Refining a nanobody against ribosomal RNA small subunit methyltransferase A

Our target is ribosomal RNA small subunit methyltransferase A, from Bacteria candidate phyla: MKNSRFRPKKSFGQNFLNNPRVIEKIIATAEIMRNDTVVEVGPGFGILTEALLAHAGHVISIEKDDYLFEELKPRFIMSLASPKAQLELIHADALDIAPPNEPYLWISNIPYSITSPLLDHFIRENAGARPARAVLLVQKEVAEKICAKPPDMNVLALHVQTFGTPKYIATVGRANFTPAPKVDSAIIRIDLDTPKTDIAHYTPKFLKTYFGLIHSAFAHKRKMLRATIDHVLLHAAGIDEMRRPETLSIEEWQMLTKEAIKAA

Our starting binder is this nanobody, numbered sequentially along its chain: QWQLVESGGGLVQAGGSLRLSCTASGFTISSKLMGWYRQTAGNEREWVAFITRNGVTNYADSVKGRFTISRDNAKNTVYLQMNSLKPEDTAVYYCATDRSRGGVLRLYWGQGTPVTVSS

The structures and binding effects we discuss are all model predictions, and none is an experimental finding.

Round one is Ser100→Thr + Val104→Leu, and the prediction is that it strengthens binding. Both changes sit in the binder's CDR3 loop. Ser100 has no steady partner, while threonine, with its extra methyl group, just brushes the target's Phe69. Val104 rests against Glu88 and Ile90 on a target strand, and leucine keeps only Glu88. These contacts don't readily explain the gain, and we can't assign it to either change. The pair becomes our baseline.

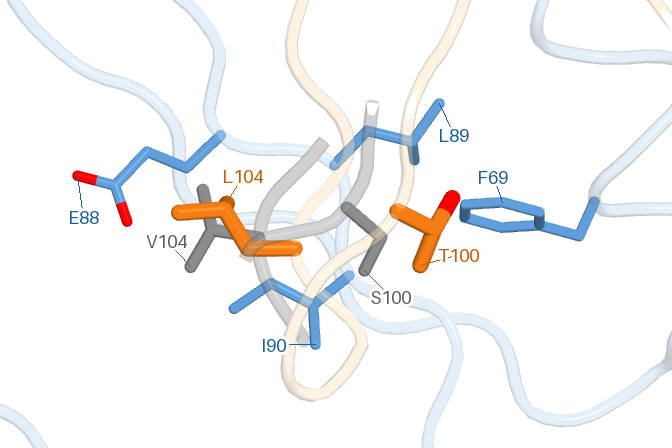
Ser100→Thr + Val104→Leu, with old side chains in gray, new ones in orange, and target residues Phe69, Glu88, Leu89 and Ile90 in blue. Throughout, dashed lines are the polar contacts of just the one model drawn; the text goes by what most predictions agree on, which may be fewer bonds.

In round two, Asp98→Asn + Leu105→Ile leaves the binder's predicted hold far looser than the baseline's. In the baseline CDR3, Asp98 forms a salt bridge with the target's Lys73. Leu105 nestles among the target's Phe69, Lys73, Leu80 and Leu89, and hydrogen bonds to Leu89 backbone to backbone. The variant can't be placed reliably, so we have no new contacts to read. Asparagine gives up the charge and isoleucine branches closer to the backbone, and either could be costly. We keep the baseline.

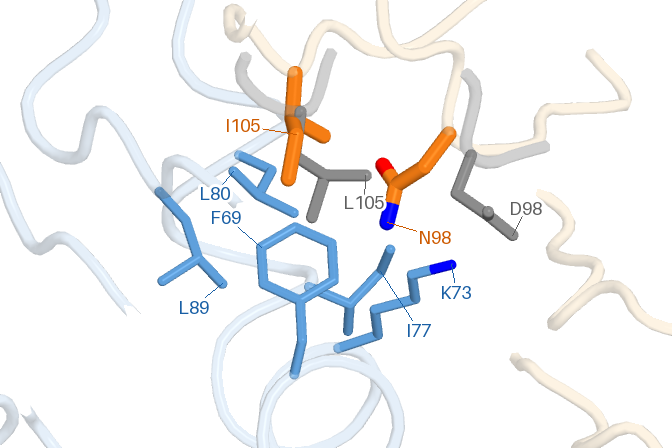
Asp98→Asn + Leu105→Ile, laid onto the baseline pose beside target residues Phe69, Lys73, Leu80 and Leu89.

Round three's binder, bearing Asp98→Tyr + Leu105→Lys, is predicted to engage the target far less tightly than the baseline does. Again no trustworthy arrangement emerges. Tyrosine can't replace the salt bridge to the target's Lys73, and lysine would bring a positive charge into a largely greasy spot beside that same residue. Both are plausible liabilities, and neither goes forward.

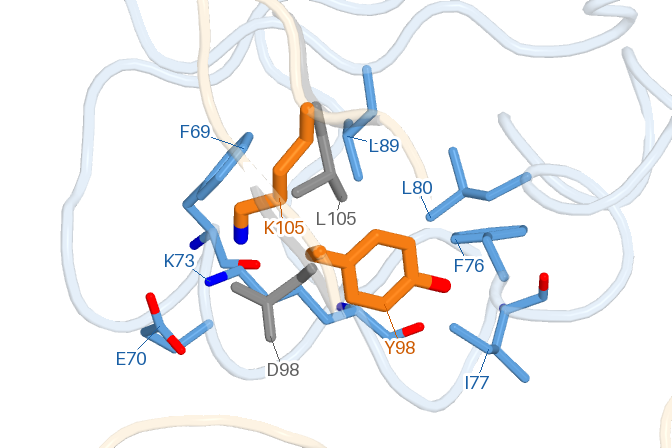
Asp98→Tyr + Leu105→Lys, overlaid on the baseline pose with target residues including Phe69, Lys73, Ile77 and Leu89.

A quick look at round four, Leu33→Ile + Arg53→Lys: it seems to help predicted binding. At position 33, in CDR1, isoleucine lies against the target's helical residues Lys73, Pro74 and Ile77, just as leucine does. In CDR2, Arg53 has a salt bridge to the target's Glu70, which lysine only grazes. Elsewhere, the binder's Phe50 gains the target's Met78, while its Thr52 loses Pro74 and its Leu105 loses Phe69. Perhaps the binder settles more comfortably on the helical surface, though this mixed exchange gives no clear cause. Both changes join the baseline.

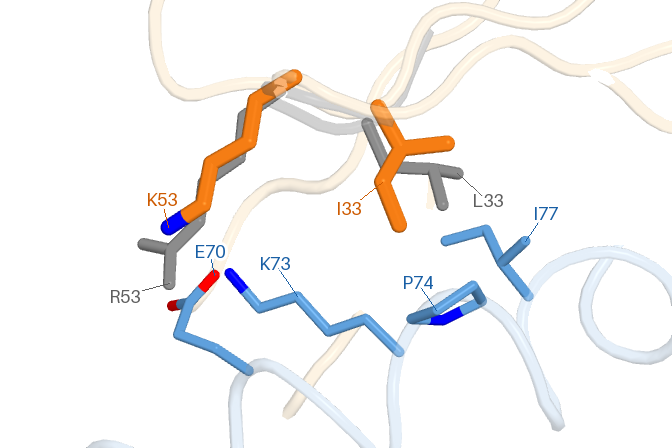
Leu33→Ile + Arg53→Lys, with target residues Glu70, Lys73, Pro74 and Ile77.

For round five, Ile33→Met + Asp98→Glu, the expectation is that binding weakens. Methionine touches the same target residues as isoleucine. Glutamate keeps the salt bridge to the target's Lys73 and leans on that residue, but its longer reach also brings it near the target's Glu70, a like charge. The binder's Leu105 regains Phe69, and its Phe50 loses Met78. Repulsion may contribute, as may methionine's greater flexibility. The baseline stands.

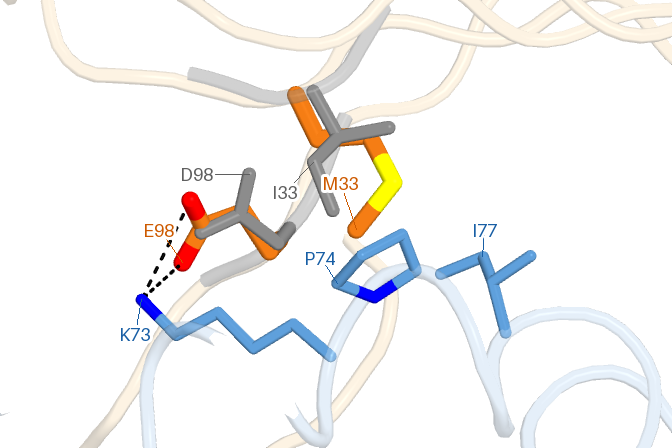
Ile33→Met + Asp98→Glu, with target residues Lys73, Pro74 and Ile77.

In round six, Phe50→Tyr + Leu104→Asp leaves the modelled grip far looser than the baseline's. Phe50, in CDR2, covers a hydrophobic patch made of the target's Pro74, Ile77 and Met78, and Leu104 lies against the target's Glu88. With no dependable structure for the variant, we can only infer that a hydroxyl may be awkward to bury on that patch, or that aspartate repels Glu88. We take neither change.

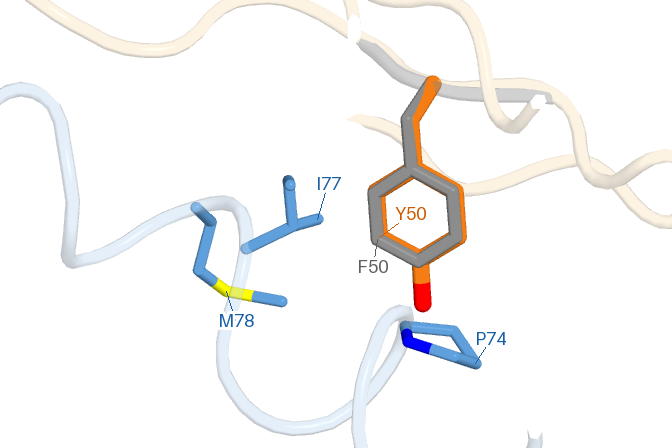
Phe50→Tyr, laid onto the baseline pose beside target residues Pro74, Ile77 and Met78.

Round seven's binder, carrying Asp98→Glu + Leu104→Val, is computed to engage the target about as tightly as the baseline does. Glutamate preserves the salt bridge and rests against the target's Lys73 and Ile77, this time without approaching Glu70. Valine trades the target's Glu88 for Ile90. So either acid seems workable at 98, and either aliphatic residue at 104, although opposing effects could be cancelling. We stay with Asp98 and Leu104.

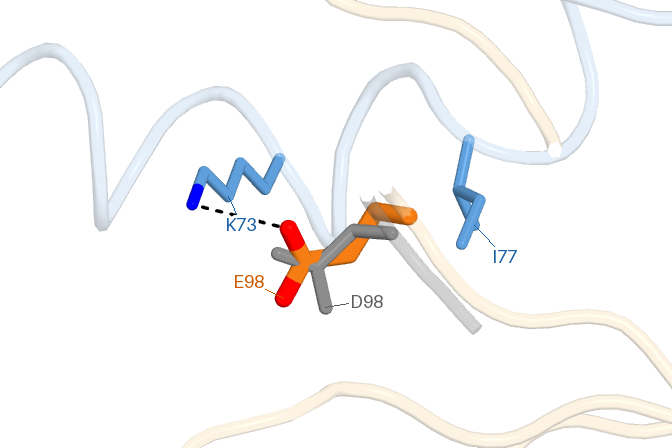
Asp98→Glu, with target residues Lys73 and Ile77.

On to round eight, Ile33→Trp + Leu104→Trp, which seems to hurt predicted binding badly. In the baseline, Ile33 fits against the target's Lys73, Pro74 and Ile77, and Leu104 against its Glu88. With the largest side chain at both positions, the binder finds no convincing seat. Crowding is a reasonable suspicion, though we can't say at which site. The baseline is unchanged.

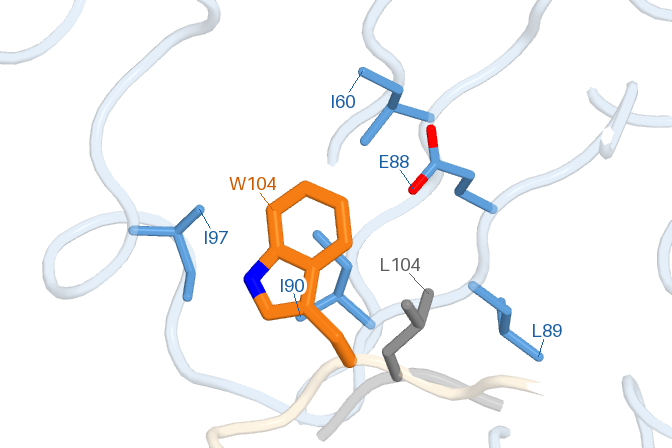
Leu104→Trp, with target residues Ile60, Glu88, Leu89, Ile90 and Ile97.

Round nine is Asn54→Glu + Gly103→Leu, and the prediction is that it weakens binding greatly. Position 54, in CDR2, has no lasting contact before or after. In CDR3, Gly103 makes a backbone hydrogen bond to the backbone of the target's His91, and leucine keeps it while adding contact with Ala92. The contacts therefore don't explain the loss. The loop may need glycine's conformational freedom, or the added charge may be unwelcome. We leave both behind.

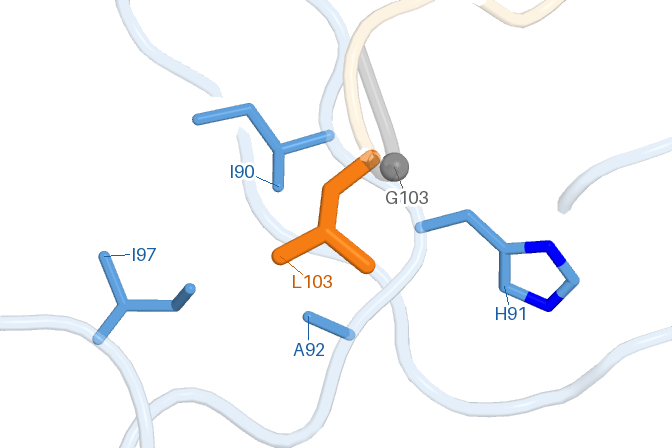
Gly103→Leu, with target residues Ile90, His91, Ala92 and Ile97.

In round ten, Ile29→Val + Arg101→Glu leaves the predicted hold tighter than the baseline's. Neither position 29 in CDR1 nor position 101 in CDR3 has a steady target contact, old or new. What does appear is a salt bridge elsewhere, between the binder's Lys53 and the target's Glu70. That suggests an indirect effect, perhaps through loop shape or overall charge. We carry both changes into the baseline.

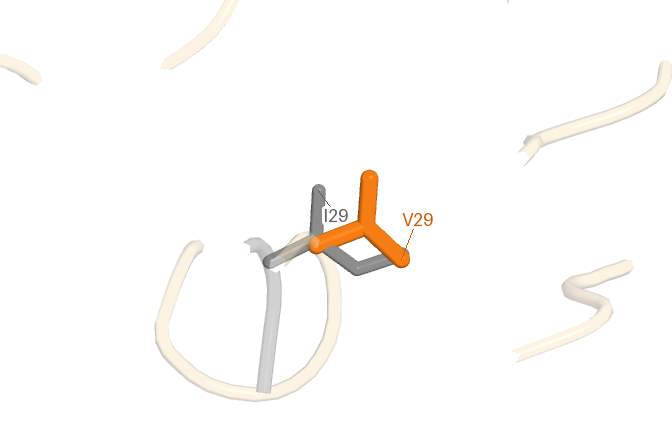
Ile29→Val, with no target residue near enough to be drawn.

Round eleven's binder, with Leu104→Gly + Leu105→Val, is expected to engage the target far less tightly than the baseline does. These leucines lie along the target's strand, Leu104 against Glu88, and Leu105 bonded to the backbone of Leu89 while reaching Lys73 and Leu80. The variant's position is too uncertain to give contacts. Trimming both side chains probably removes packing, and may also loosen the backbone pairing. We keep the leucines.

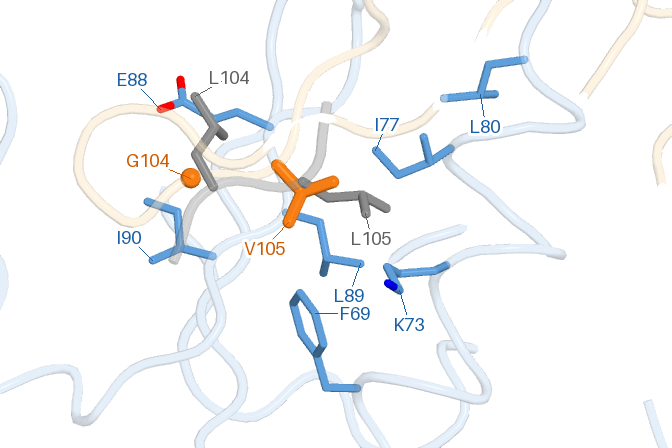
Leu104→Gly + Leu105→Val, with target residues including Lys73, Leu80, Glu88 and Leu89.

For round twelve, Ile33→Ala + Leu107→Phe, the forecast is much weaker binding. Ile33 now touches the target's Lys73 and Pro74, and Leu107, in CDR3, sits against its Ile77 and Leu80. No reliable complex comes out for the variant. Alanine could leave a gap at one site, and a rigid ring could overfill the other. Neither is adopted.

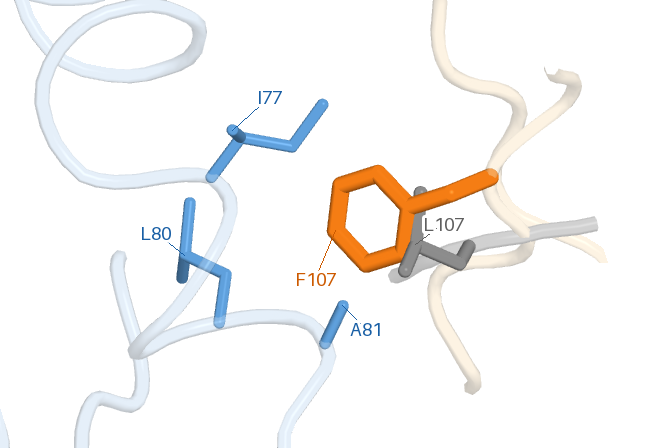
Leu107→Phe, with target residues Ile77, Leu80 and Ala81.

In round thirteen, Lys53→His + Asp98→Trp leaves the computed hold far looser than the baseline's. Lys53 pairs with the target's Glu70, and Asp98 with its Lys73. We can't tell where the variant would sit, but histidine is mostly neutral and tryptophan is bulky and uncharged, so lost charge pairing is a likely reason. The baseline stays.

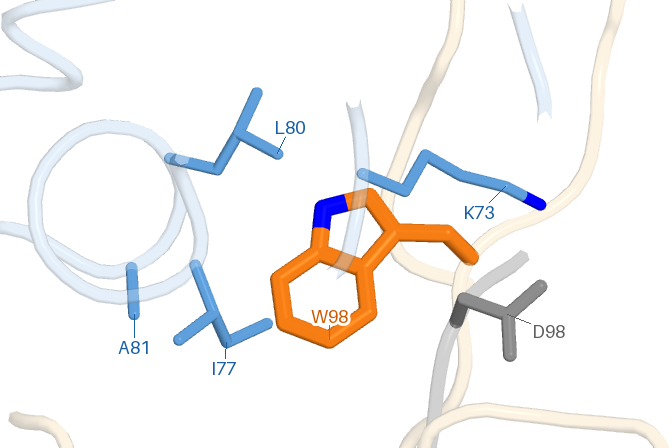
Asp98→Trp, with target residues Lys73, Ile77, Leu80 and Ala81.

A quick pass over round fourteen, Thr100→Trp + Leu107→Tyr: it seems to hurt modelled binding severely. Thr100 only skims the target's Phe69, while Leu107 meets its Ile77 and Leu80, and their replacements yield no well-defined bound structure. As in round twelve, a ring at 107 accompanies a large loss. That hints at limited room, though the companion change could be responsible each time. We set this pair aside.

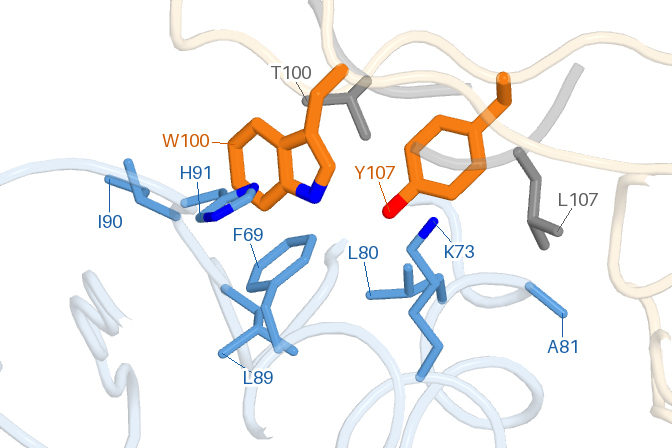
Thr100→Trp + Leu107→Tyr, overlaid on the baseline pose with target residues including Phe69, Lys73, Leu80 and Ala81.

Round fifteen is Ile33→Tyr + Phe50→Val, and the prediction is that it weakens binding sharply. Tyrosine touches the target's Ile77 in place of Lys73 and Pro74. Valine makes no steady contact where phenylalanine spans the target's Pro74, Ile77 and Met78. The binder's framework residue Glu44 also loses its hydrogen bond to the target's Ser82. Uncovering the hydrophobic patch plausibly contributes, and we keep the baseline.

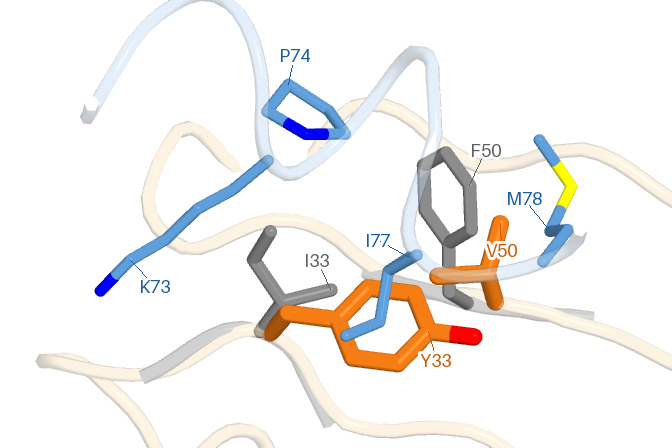
Ile33→Tyr + Phe50→Val, with target residues Lys73, Pro74, Ile77 and Met78.

The best design overall, then, comes from round ten and carries Ile29→Val + Leu33→Ile + Arg53→Lys + Ser100→Thr + Arg101→Glu + Val104→Leu. It is predicted to bind far better than the start, and its interface is modelled with confidence.

Here is its sequence: QWQLVESGGGLVQAGGSLRLSCTASGFTVSSKIMGWYRQTAGNEREWVAFITKNGVTNYADSVKGRFTISRDNAKNTVYLQMNSLKPEDTAVYYCATDRTEGGLLRLYWGQGTPVTVSS

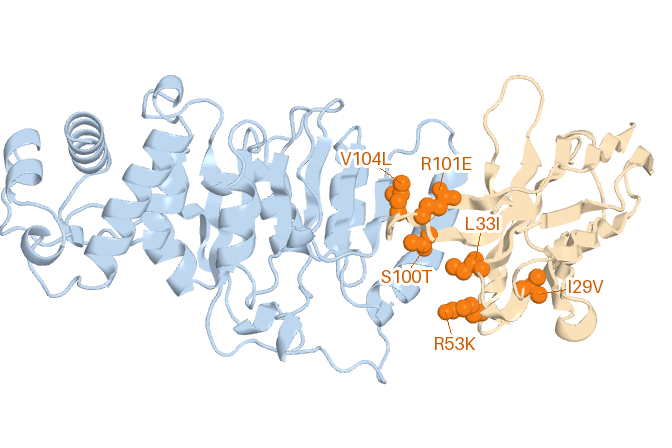
The whole final complex, with the target in pale blue, the binder in pale orange, and side chains that differ from the start as orange spheres.

So what does this target want? Our changes all come in pairs, so preferences at single positions are inferences. On the target's helical surface, from Lys73 to Ala81, the predictions favor well-fitted hydrophobic side chains: a medium aliphatic residue such as isoleucine at binder position 33, phenylalanine at 50 and leucine at 107. The framework's Tyr37, Trp47 and Trp109 add to that cover, and its Glu44 meets the neighboring target loop, though these go untested. The predictions also favor complementary charges, with an acid at 98 for the target's Lys73 and a basic residue at 53 for its Glu70.

Along the target's strand, from Glu88 to His91, they favor backbone pairing through the binder's Gly103 and Leu105, with leucine or valine between them. What they advise against is removing the acid at 98, putting aromatic rings at 33 or 107, shrinking the hydrophobic contact residues, or placing a charge at 104 or 105.